# Side-chain swaps in a minibinder against an Ltp family lipoprotein

The target was an Ltp family lipoprotein from the Terrabacteria group, possibly a single domain of it. The site comprised helices and loops presenting methionines, tyrosines and polar residues to a 70-residue binder.

Target sequence: MKKGLKVFLTAAIVLSAVACSTTSDEETKTKETKEKIVETKEDTSVPKEYRNALHKAENYSKMMHMSKQRIYDQLTSEYGEKFTPEEAQYAIDNIKGDYLEAALKSAKNYQETMSMSKDAIYDQLTSEYGEKFTAEEAQYAIDNLDE

Starting binder: SDEEKRKKKTRKQIKHLPPSVELKVKRFIELIKNADDDDDDVSKEEIMEMMVNYLNDQEANYEFLLKKLQ

Initially, the binder's first helix lay against target M63, M64, Y110 and M114, and its second reached target N59, Q74, Y79 and E81. All structures and binding effects described here were predicted by a model, not observed in experiments. Each design was built on, and compared with, the best so far, called the working design. Swaps always refer to the binder.

## F28V, E46L and A60R

Together, F28V, E46L and A60R were predicted to be deleterious. Binder F28 had packed against target M64, which the smaller valine scarcely reached. Leucine could not make E46's hydrogen bonds to target H55 and N59, while R60 still met target Y79. The pose shifted, and no single swap could be blamed.

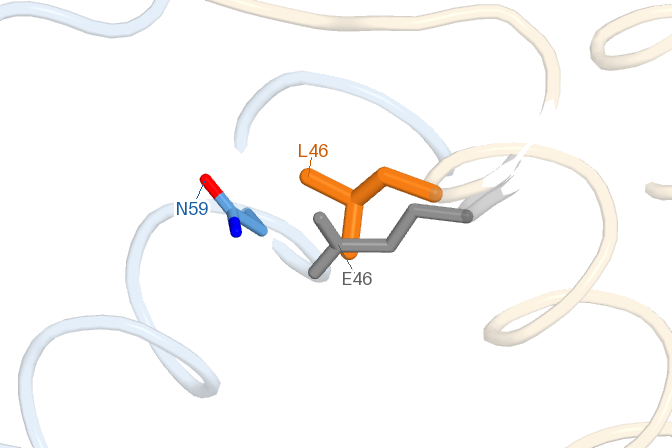
E46L near target N59, with the old binder laid onto the new pose (old side chain gray, new orange, target blue). These views use one predicted model apiece and draw its polar contacts as dashes; the description keeps to bonds found in a majority of the models.

## L23H, Y54L and Y62M

Predicted affinity was far lower with L23H, Y54L and Y62M. Binder L23 had rested on target N109, Y110 and M114, and Y54 on target Q74, whereas Y62 had no stable partner. No reliable pose emerged, leaving the cause open.

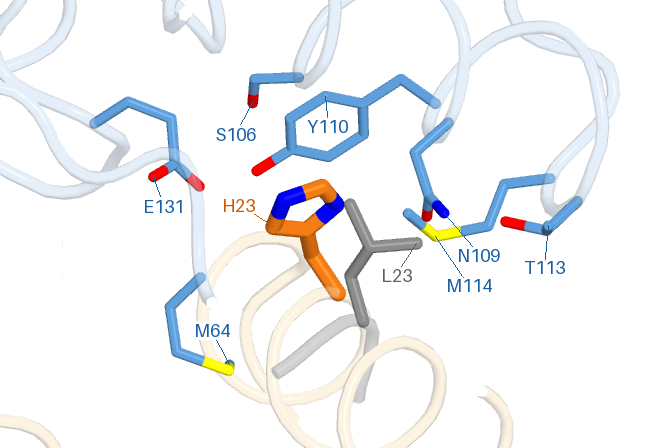
L23H among target residues including N109, Y110 and M114.

## S20K and E46P

The pair S20K and E46P was computed to be unfavorable, and its pose was uncertain. Lysine may have been too bulky where binder S20 met target G130, or proline may have disturbed the second helix.

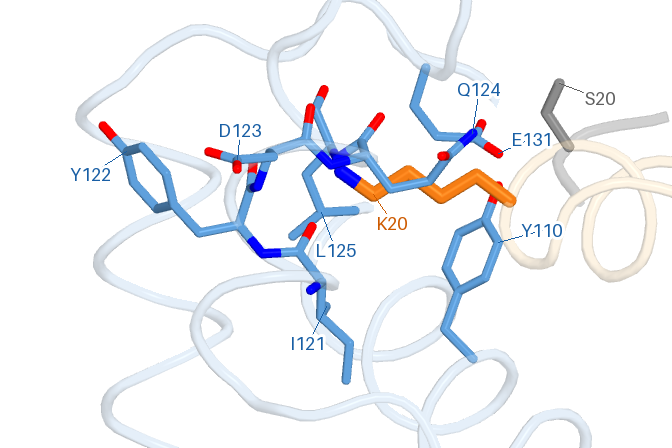
S20K near target Y110, Q124 and E131, laid onto the earlier pose.

## K24I, A60N and L65I

Combining K24I, A60N and L65I lowered predicted affinity and gave no dependable pose. Binder K24 had lain against target M64 and M66 and formed a salt bridge with target E131, which isoleucine cannot do. Disturbing the contacts of binder A60 and L65 with target Y79 and Y129, respectively, may also have mattered.

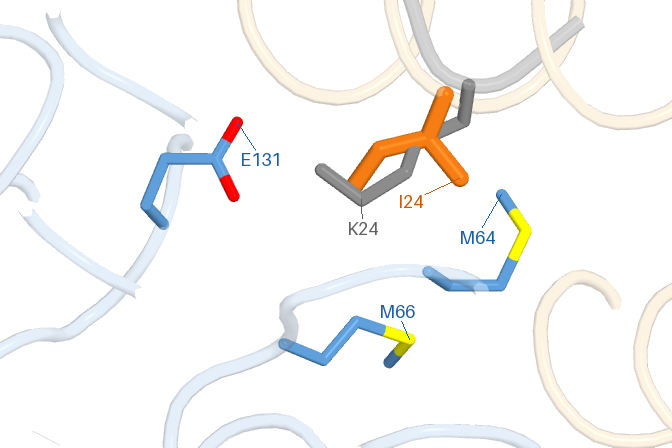
K24I near target M64, M66 and E131, laid onto the earlier pose.

## L23D and D37S

L23D with D37S was predicted to be neutral. In a shifted pose, aspartate kept only target Y110 of leucine's partners and approached the like-charged target E131. Binder position 37 remained without a stable contact. These contacts did not explain the tolerance, and the swaps were not kept.

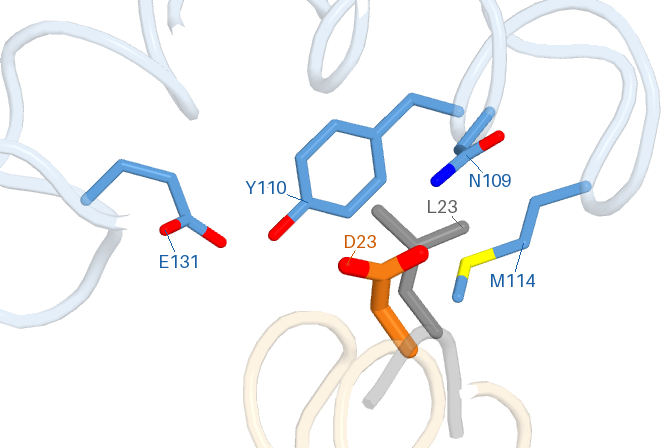
L23D with target N109, Y110, M114 and E131, the old binder laid onto the new pose.

## E46Q and Y62P

Predicted affinity was essentially unchanged by E46Q and Y62P. The pose moved, binder position 46 lost its hydrogen bonds, and binder L65 left target Y129, suggesting that these contacts were dispensable here. The starting binder remained the working design.

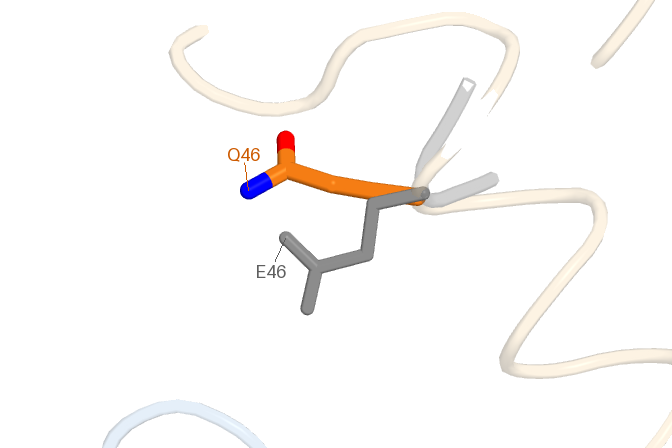
E46Q, the old binder laid onto the new pose, with no target residue close enough to draw.

## N53F, Y54K and Y62R

N53F, Y54K and Y62R were computed to be strongly unfavorable, and the binder could not be placed with confidence. Binder N53 had hydrogen-bonded to target Q74 through backbone and also to target E81. Phenylalanine lacks a polar side chain, a plausible cost, but the neighboring Y54 was removed too.

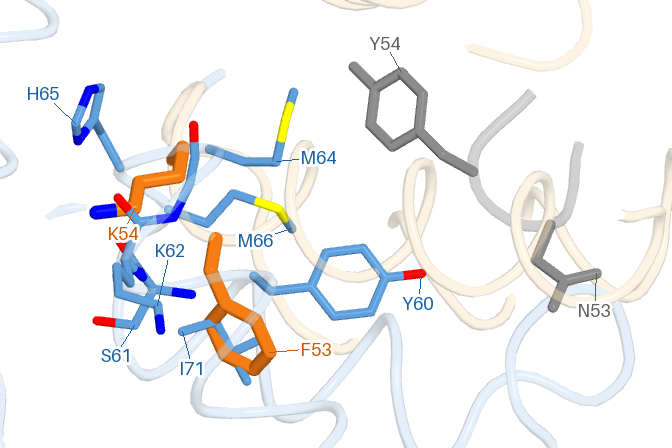
N53F and Y54K near target Y60, M64 and M66, laid onto the earlier pose.

## D41E, M48E and D57V

Predicted affinity rose with D41E, M48E and D57V, which gave a new working design. As the pose shifted, binder E41 gained a salt bridge to target K62, and E48 grazed target C20. Position 57 traded a hydrogen bond with target S77 for packing against target Q74 and Y79. Valine plausibly suited that aromatic neighborhood, although its share of the gain was not isolated.

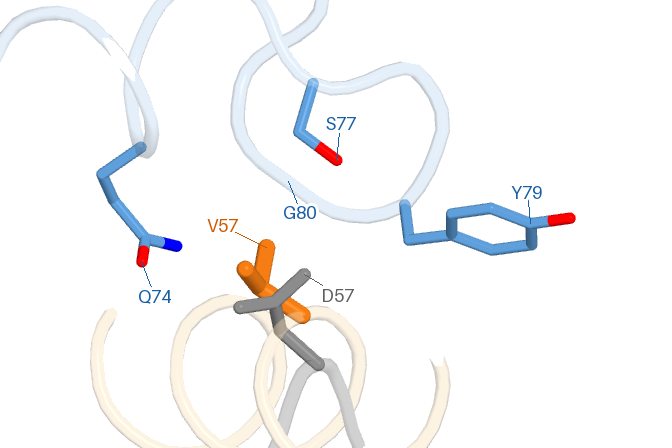
D57V with target Q74, S77, Y79 and G80, the old binder laid onto the new pose.

## S43P and F64K

S43P and F64K were predicted to be beneficial and were carried forward. Neither position held a stable target contact before or after, but the pose changed and binder L55 met target I13. The effect was presumably indirect, perhaps through proline stiffening the loop before the second helix.

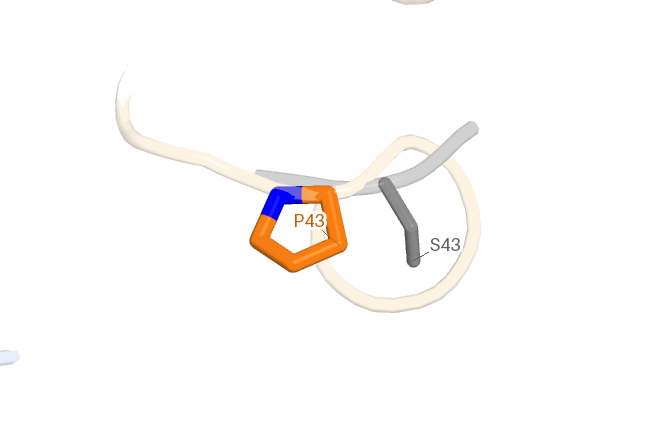
S43P, the old binder laid onto the new pose, with no target residue close enough to draw.

## D38G and D40S

The loop swaps D38G and D40S were computed to be favorable and joined the working design. The pose shifted, but neither position engaged the target, so contacts offered no explanation. Removing two charges from an acidic loop may have eased internal repulsion.

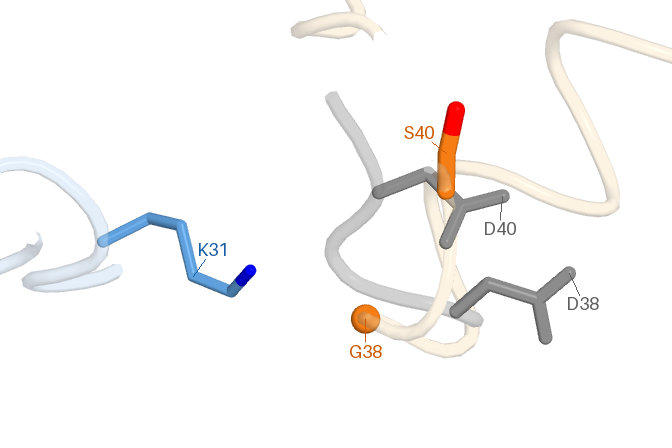
D38G and D40S with target K31.

## V25T, V57F and Q58S

With V25T, V57F and Q58S, predicted affinity was lower. In an altered pose, binder F57 packed against target D73, Q74 and S77 and made a backbone hydrogen bond with target Y79. Position 25 lost its faint contact with target A12, while position 58 still brushed target R70. The ring's wider reach did not translate into a better design.

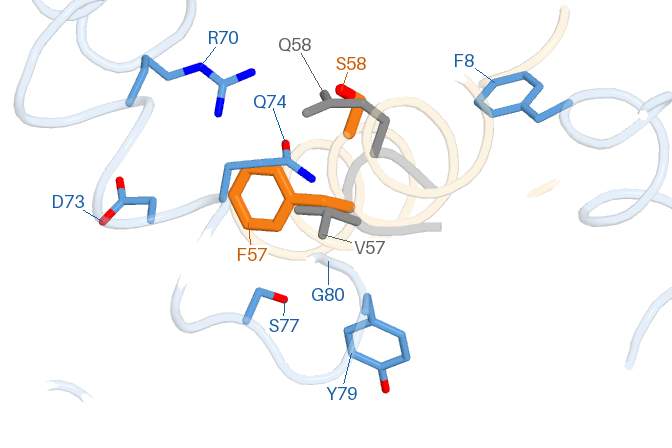
V57F and Q58S near target R70, D73, Q74, S77 and Y79.

## E22D, K44W and A60V

E22D, K44W and A60V were predicted to be strongly deleterious. The shorter aspartate lost binder E22's contact with target M114, W44 found no partner, and V60 stayed on target Y79. The pose shifted and the first helix lost contacts with target M64, Q124 and G130, which may account for the decline.

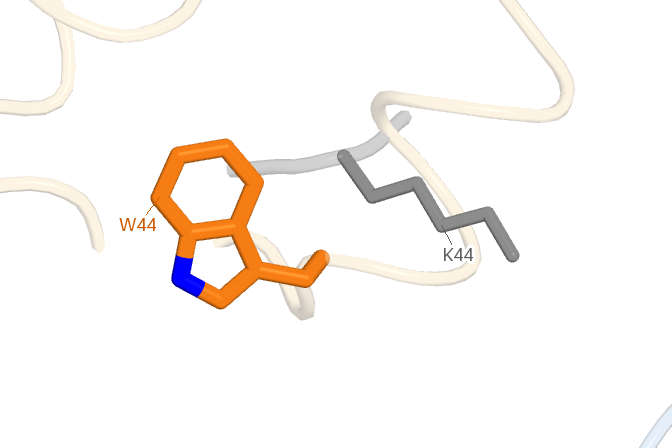
K44W, the old binder laid onto the new pose, with no target residue close enough to draw.

## Y54M and L55V

Predicted affinity fell sharply with Y54M and L55V. Binder Y54 had only skimmed target Y60 and Q74, whereas methionine packed against target M64 and M66. Valine lost L55's marginal contact with target L9. Such small losses hardly explained the result, although either original residue may have supported the binder's own helices.

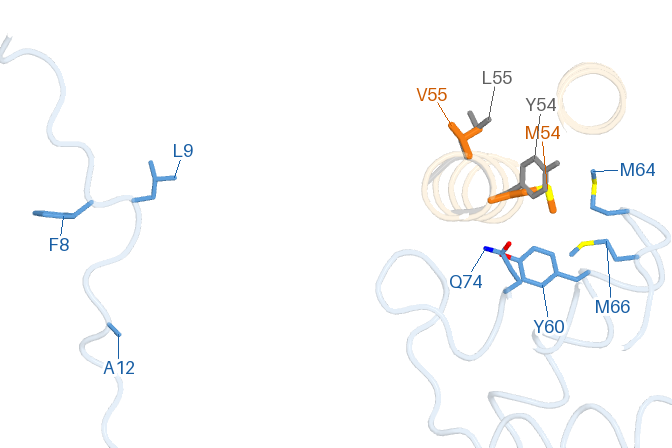
Y54M and L55V near target L9, Y60, M64, M66 and Q74.

## S20A

On its own, S20A was predicted to be neutral and was not retained. Alanine sat against target G130 as serine had, suggesting that the hydroxyl was unnecessary. Elsewhere, contacts formed with target F8, V14 and L15, while one with target Q124 disappeared.

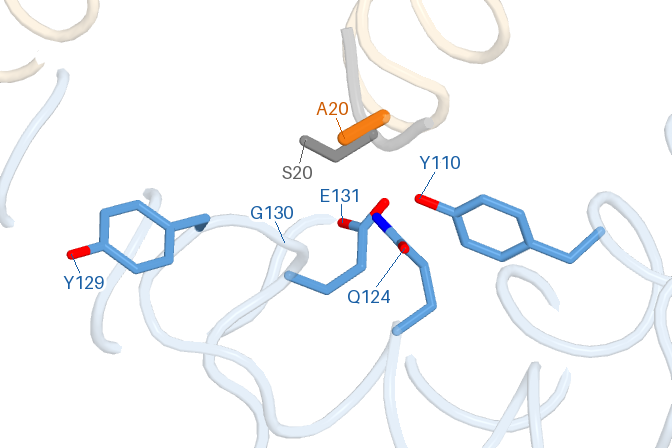
S20A near target Y129, G130 and E131.

## P19A

The single swap P19A was computed to be favorable and entered the working design. Proline had packed against target M114 and Q124, which alanine touched only lightly. However, the pose shifted, bringing binder Q13 onto target Y129 and binder H16 onto target D123, with a backbone hydrogen bond to target Q124. Removing proline's backbone constraint may have let the first helix settle better.

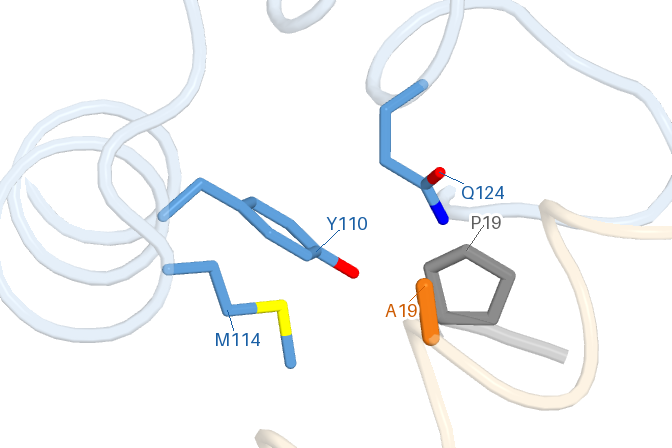
P19A with target Y110, M114 and Q124.

## E22S and E59I

E22S and E59I left predicted affinity about level and were set aside. Serine retained only a trace of binder E22's packing on target M114, so that contact seemed inessential. Isoleucine lost E59's slight contact with target K6 and found no replacement.

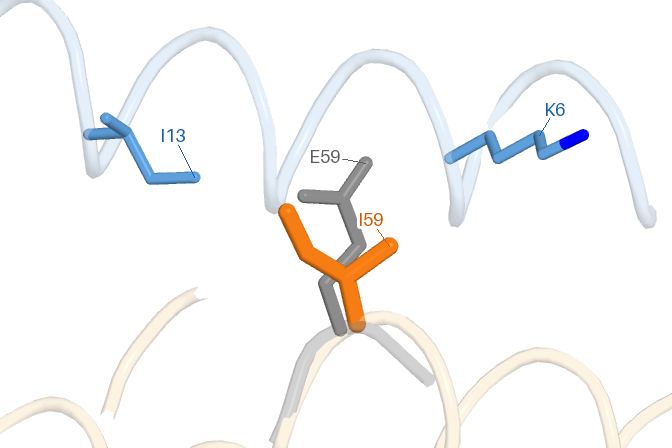
E59I with target K6 and I13.

## P18L, D36E and E59L

Predicted affinity was higher with P18L, D36E and E59L, and all three were kept. Binder P18 had lacked a stable partner, but L18 packed against target G4 and F8. L59 also reached target F8, while position 36 stayed unengaged. Binder E48 and V52 gained contacts with target V18 and L15, respectively. The leucines plausibly suited this hydrophobic helix, though neither was tested alone.

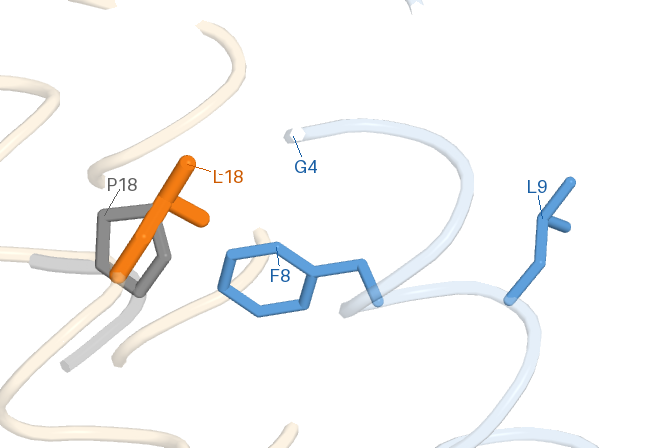
P18L with target G4, F8 and L9.

## The final design and the target's preferences

This last working design was the best overall, with a confidently modelled interface and far higher predicted affinity than the start.

Final binder: SDEEKRKKKTRKQIKHLLASVELKVKRFIELIKNAEDGDSEVPKEEIEEMMVNYLNVQLANYEKLLKKLQ

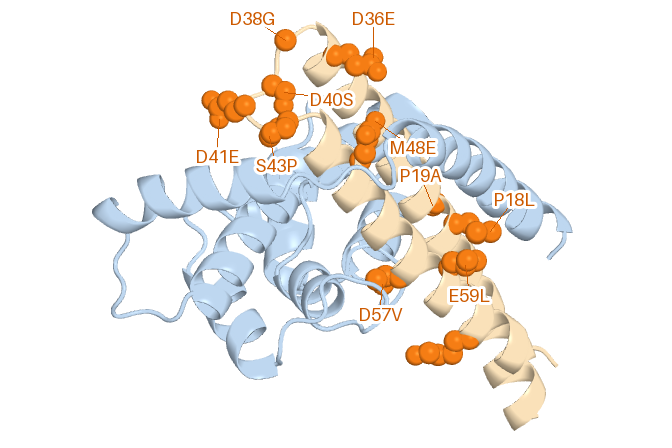
The final complex, target pale blue and binder pale orange, with side chains differing from the start as orange spheres.

The predictions favored nonpolar side chains against the target's N-terminal helix: binder L18, V21 and L59 on target F8, and binder M51, V52 and L55 on target L15. Binder F28, L31 and M50 covered target M63 and M64, while compact V57 and A60 met target Y79. The main polar links joined binder K24 to target E131, binder N53 to target Q74 and E81, and binder H16 to target Q124 and S127.

Alanine was favored over proline at binder position 19, the only gain traced to one swap. Serine and alanine served equally at position 20, and positions 22, 23 and 46 each tolerated at least one replacement. The predictions argued against replacing binder Y54, as every such design fared far worse, and more mildly against altering K24, F28 or A60 or enlarging V57. Each of those warnings came from combined swaps and remains provisional.